Side-Chain Swaps in a Nanobody Against a DUF968 Domain-Containing Protein

The target was a DUF968 domain-containing protein, possibly one domain of it. All structures here were modeled, so every effect on binding should be read as a prediction.

Target sequence: MHLTNLAKKPPVGFKTGKPKKNKKYLDKIRQMPCCVCQRFGENQQSPTTAHHPIHERFGTEKVADEKAIPLCEGHHQGLWDQSKIAIHKEPKLWQETYGADYSYS

Starting nanobody: QVQLVESGGGLVQPGGSLRLSCVASGFTSNIVQINWFRQAPGKEREFVAGVRARTGTTYYADSVKGRFTVSRDDAKNTVYLQMNSLKPEDTGVYYCKRLAPRTALQLWGQGTQVTVSS

Residues are numbered sequentially along each chain, without an antibody numbering scheme. The starting nanobody sat against the target's Q82–I85 loop, which it touched through V32, Q33 and N35 of CDR1, Y59 of CDR2 and L99 of CDR3. Its R52 paired with target E90, while framework residues F37, R45 and F47 met target Q45. Each mutant was compared with the best design so far, called the parent sequence.

1. V32F/Q33D altered CDR1, where V32 packed against target I85 and L93 and Q33 hydrogen-bonded to the target's Q82 backbone. The pair greatly impaired predicted binding and was dropped. No reliable pose emerged. Either the bulky ring or the new negative charge may have been responsible.

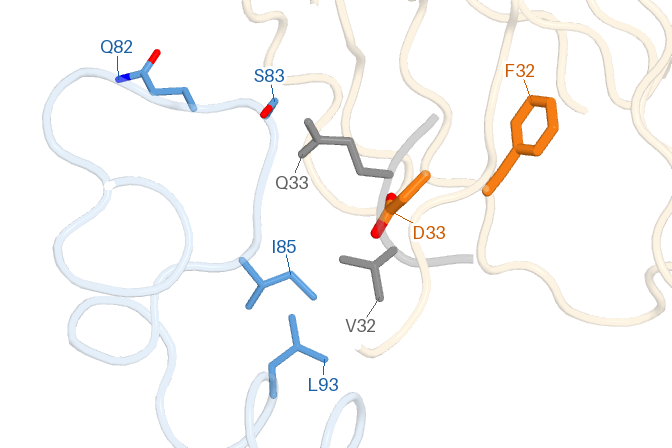
V32F/Q33D overlaid on the parent's pose near target Q82, S83, I85 and L93, with old side chains gray, new ones orange and target residues blue. The close-ups each come from a single predicted structure, whose polar contacts are dashed; some don't hold up in repeat predictions, and the text doesn't count them.

2. R52S/Y59H replaced the CDR2 residues that formed a salt bridge with target E90 and rested on target Q82. It rendered the binder far less potent in the model, with no dependable pose. Serine cannot supply that salt bridge, although the histidine may also have contributed.

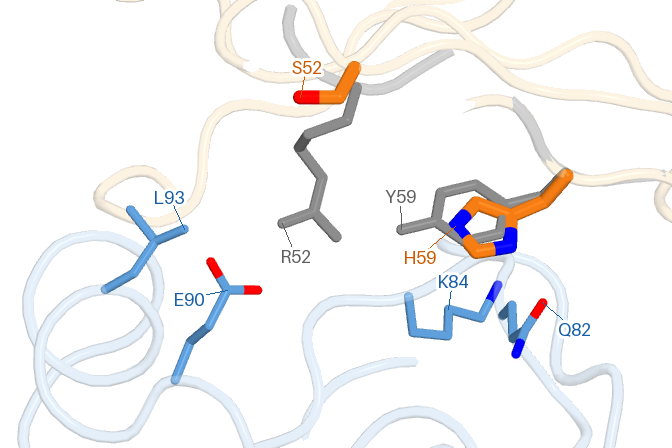
R52S/Y59H overlaid on the parent's pose near target Q82, K84, E90 and L93.

3. Q33I exchanged the amide that bonded to the target's Q82 backbone for a branched hydrocarbon. In sum, the predicted change was neutral, and the parent sequence stood. I33 packed on target I85 and binder A104 reached target F40 and Y98, but contacts with target N43 and Q45 were lost. Gains and losses apparently balanced.

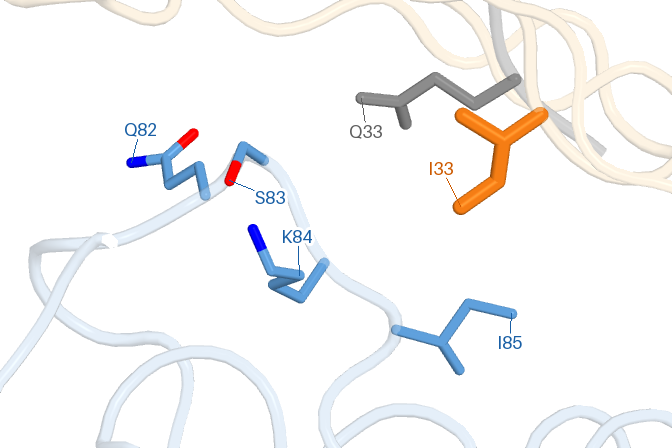
Q33I with target Q82, S83, K84 and I85.

4. P101K changed a CDR3 proline that only grazed target T97. What followed was an enhancement of predicted binding, and this mutant became the parent sequence. K101 packed on target L93 and formed a salt bridge with E96. A long, positive side chain probably suited this helix by covering a nonpolar residue while reaching an acidic one.

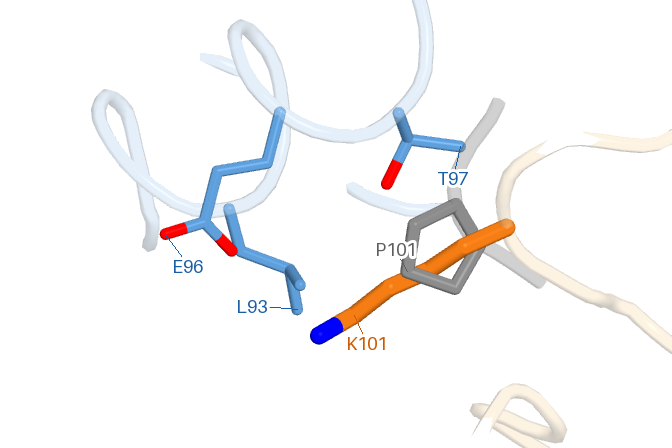
P101K with target L93, E96 and T97.

5. L99R replaced a CDR3 leucine that lay against target K84 and I85. The swap improved modeled binding and was carried forward. R99 formed a salt bridge with target E42, hydrogen-bonded to the F40 backbone and packed on F40, E42 and T97. Binder Q33 shifted its hydrogen bond from target Q82 to S83, and some framework contacts with target Q45 disappeared. The new charge pairing likely outweighed those losses.

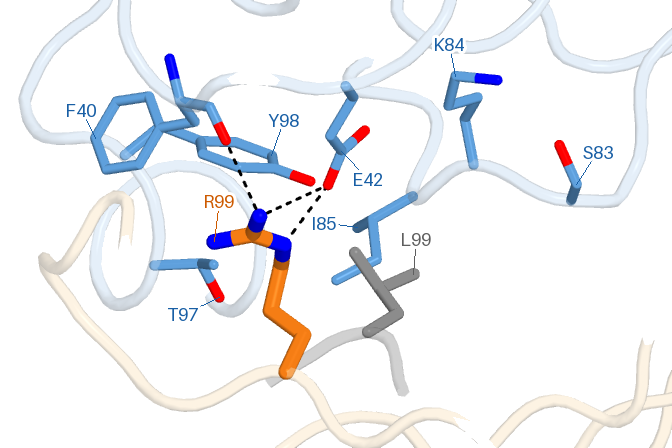
L99R with target F40, E42, K84, I85 and T97.

6. N35R lengthened a CDR1 residue that hydrogen-bonded to the target's S83 backbone. It left the binder much weaker in prediction, without a credible pose. Arginine may have been too large here, or repelled by target K84.

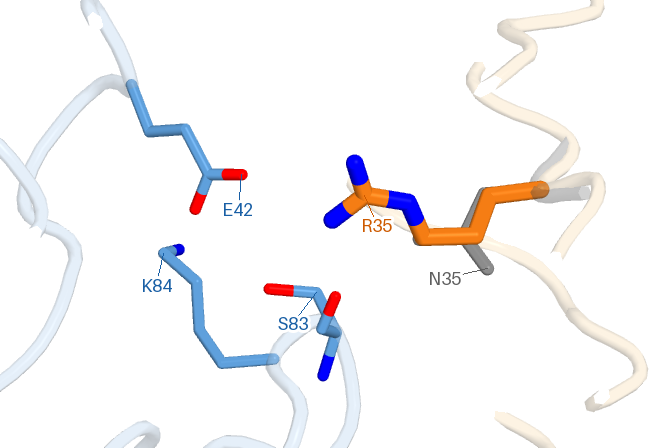
N35R overlaid on the parent's pose near target E42, S83 and K84.

7. Q33I was tried on the current parent sequence, where Q33 bonded to the target's S83 backbone and packed on I85. The computed result was a severe setback, and the model could not place the binder with confidence. This swap had been neutral before P101K and L99R, so the rearranged interface perhaps relied more on glutamine or had less room for branching.

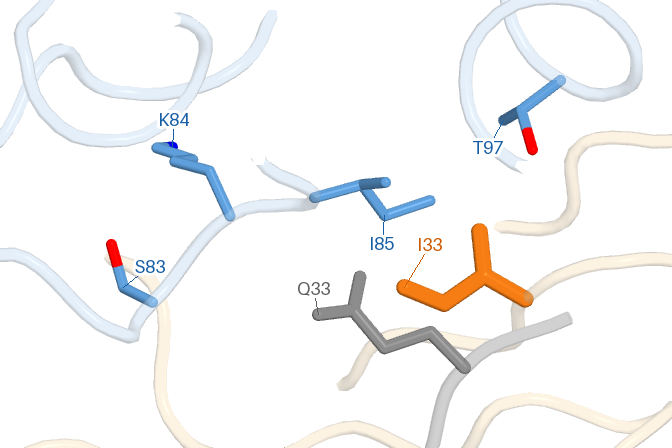
Q33I with target S83, K84, I85 and T97.

8. T103P changed a CDR3 threonine that scarcely brushed target F40. A steep fall in predicted binding followed, and no convincing pose remained. So faint a contact did not explain this, but proline restricts the backbone and may have distorted the loop.

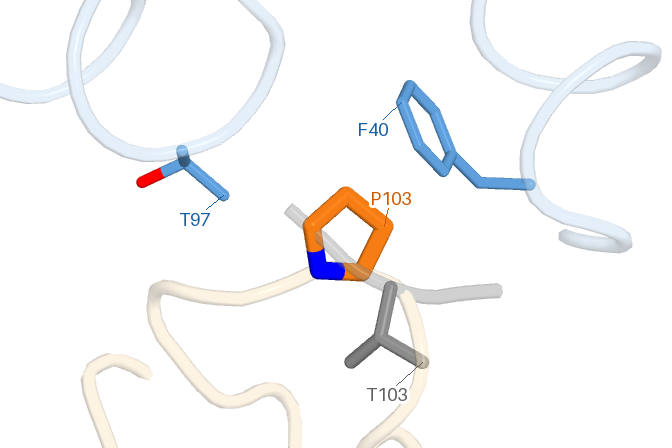
T103P with target F40 and T97.

9. Q33I/L105E combined the swap beside target S83 and I85 with one at CDR3 residue L105, which had no stable target contact. The pair sharply impaired modeled binding. I33 only skimmed target S83 and K84, and E105 found no partner. Q33I alone had been very harmful in this parent, so glutamate evidently offered no rescue.

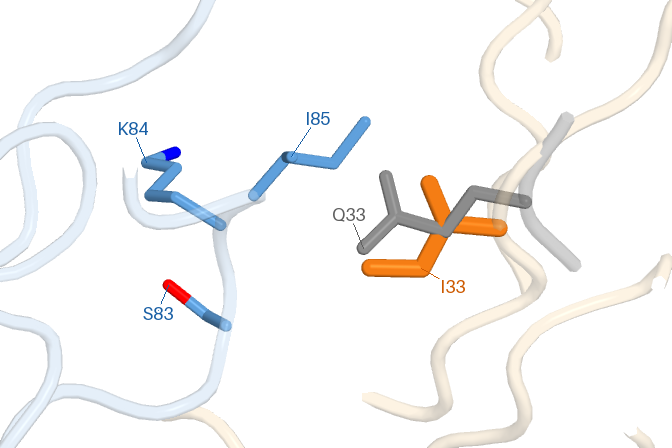
Q33I with target S83, K84 and I85.

10. R54K shortened a CDR2 residue that just reached target E96. It made the binder neither more nor less potent in prediction and was not kept. K54 held no lasting contact, suggesting that this position contributed little.

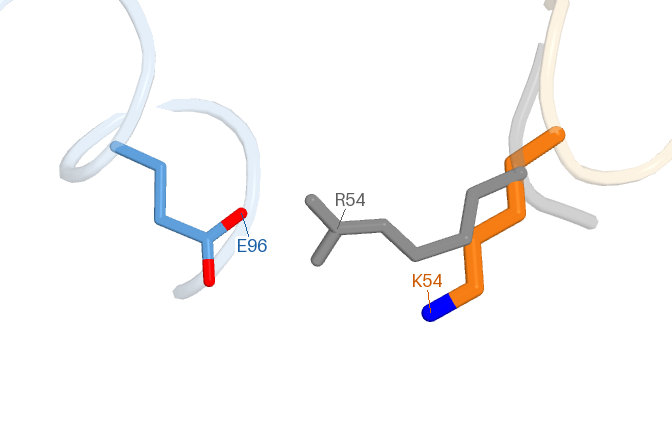
R54K with target E96.

11. R52Y/A104L replaced the arginine that engaged target E90 and the K84 backbone, along with the CDR3 alanine resting on target F40. The predicted outcome was a major setback, with no trustworthy pose. Loss of the salt bridge and crowding at F40 were both plausible causes.

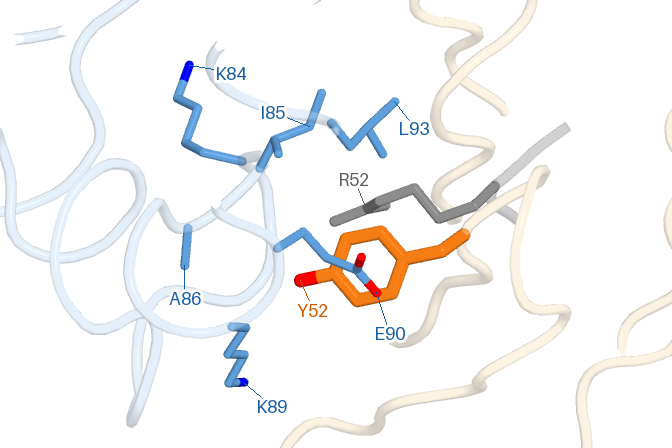
R52Y with target K84, I85, K89, E90 and L93.

12. V32T/R102T put threonines in place of V32, which touched target L93, and CDR3 residue R102, which bonded to the target's E96 and T97 backbone and lay on G99. Computed binding dropped heavily, and the pose became uncertain. Polarity beside L93 or branching near the backbone bond at 102 might have been the cause.

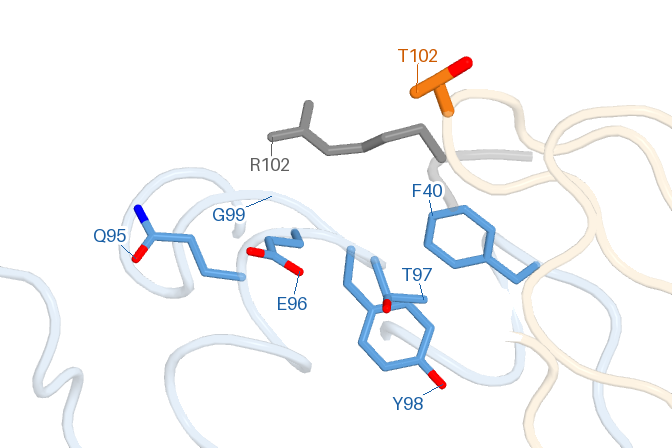
R102T with target E96, T97, Y98 and G99.

13. Y59M/K101R replaced the ring on target Q82 and the lysine that paired with target E96 and packed on T97. The mutant greatly impaired predicted binding and gave no reliable pose. Arginine preserved the charge, which cast some suspicion on methionine, but neither swap was tested alone.

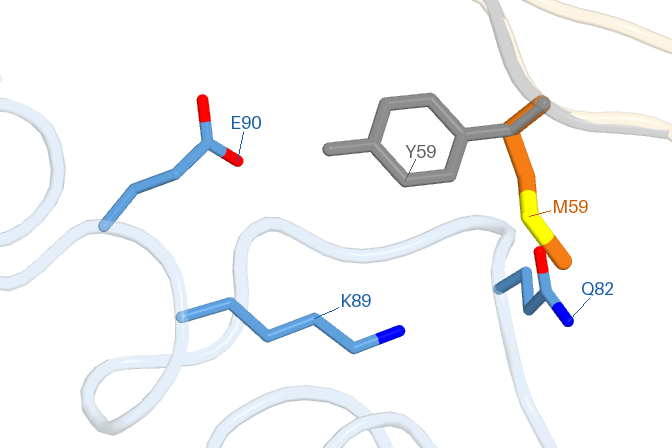
Y59M overlaid on the parent's pose near target Q82, K89 and E90.

14. Y59L changed only the tyrosine lying on target Q82. It rendered the binder far less potent in the model, which found no settled pose. A purely aliphatic side chain seemed a poor partner for this polar part of the loop.

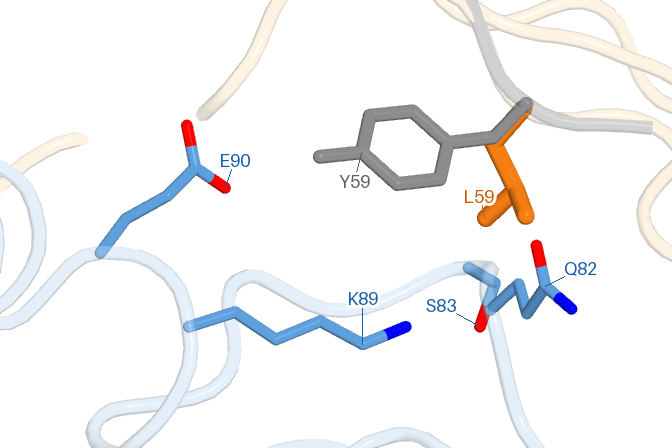
Y59L overlaid on the parent's pose near target Q82, S83, K89 and E90.

15. A104F enlarged the alanine touching target F40. It amounted to a predicted setback, though a less drastic one. F104 packed on both R39 and F40 of the target, so the added contact did not account for the result. The ring may have nudged CDR3 out of position.

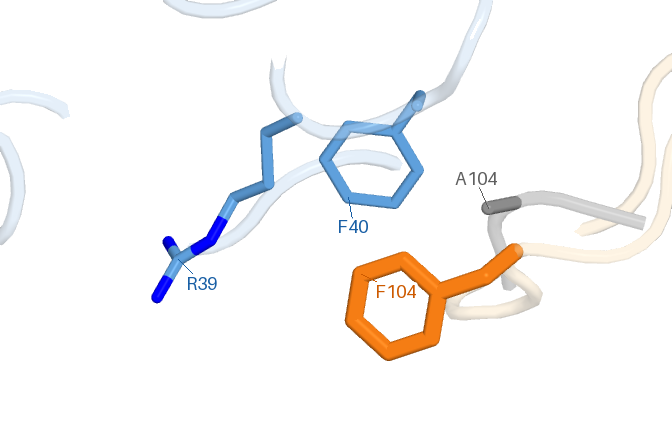
A104F with target R39 and F40.

16. N35L/R102L replaced the asparagine bonded to the target's S83 backbone and the arginine bonded to the backbone at E96 and T97. Predicted binding was enhanced, and both swaps entered the parent sequence. L35 hardly touched S83, whereas L102 packed on target E96, T97 and Y98 and kept its main-chain bond to T97. Binder Y60 and R99 gained hydrogen bonds to the target's Q82 and S83 backbone, while Q33, R52 and R99 gave up earlier ones. Closer packing on the helix may have helped, but neither swap could be credited separately.

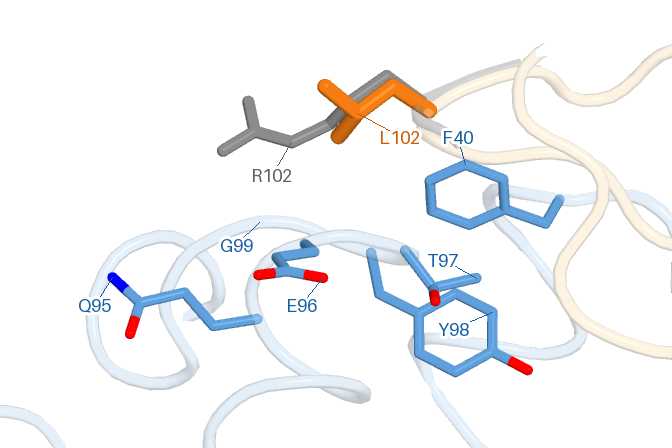
R102L with target E96, T97, Y98 and G99.

17. Y59N put a small amide in place of the ring on target Q82. It did not appreciably move predicted binding, and tyrosine was retained. N59 hydrogen-bonded to the Q82 backbone, perhaps compensating for lost packing as leucine could not, although leucine had been tested in an earlier parent.

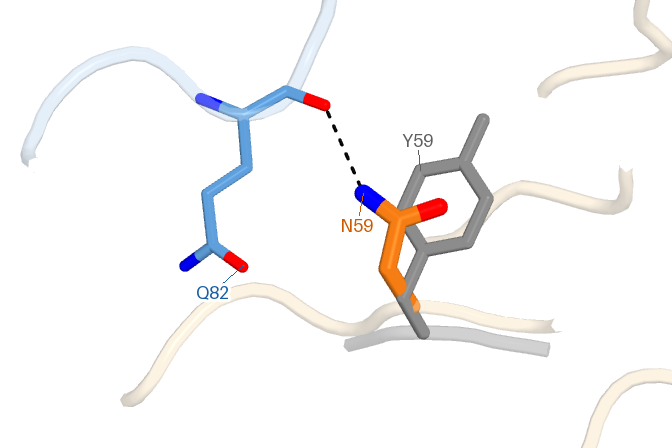
Y59N with target Q82.

The best design carried N35L/L99R/P101K/R102L. It was predicted to bind far better than the starting nanobody, and its interface was modeled with moderate confidence.

Final sequence: QVQLVESGGGLVQPGGSLRLSCVASGFTSNIVQILWFRQAPGKEREFVAGVRARTGTTYYADSVKGRFTVSRDDAKNTVYLQMNSLKPEDTGVYYCKRRAKLTALQLWGQGTQVTVSS

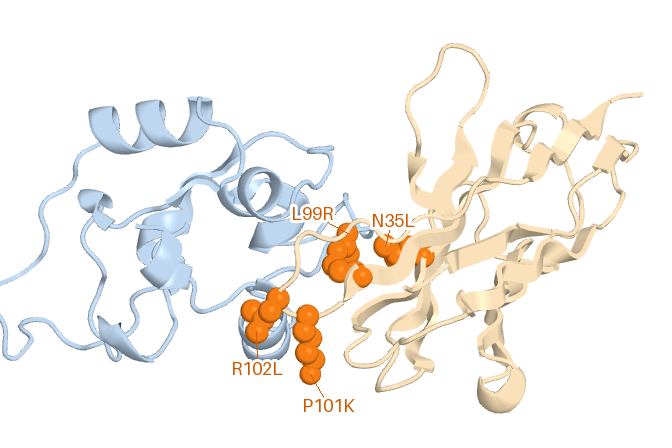
The final complex, with the target pale blue, the binder pale orange and side chains that differ from the start as orange spheres.

For this target, the predictions favor a binder with positive side chains facing its glutamates: K97 and R99 at target E42, K101 at E96, and R52 at E90. They also favor modest nonpolar packing, with binder V32 on target I85 and L93, a small A104 on F40, and L102 along E96–Y98, its main chain bonded to T97. Leucine at binder position 35 is supported only together with L102. Along the target's Q82–I85 loop, the models favor keeping binder Q33, the framework rings F37 and F47, and a residue at 59 that offers a ring or hydrogen bond, as tyrosine or asparagine did.

The predictions argue against arginine at binder position 35, leucine at 59, proline at 103, phenylalanine at 104, and isoleucine at 33 once R99 and K101 are present. Replacing V32 or R52 also looks risky, although each was changed only alongside another swap.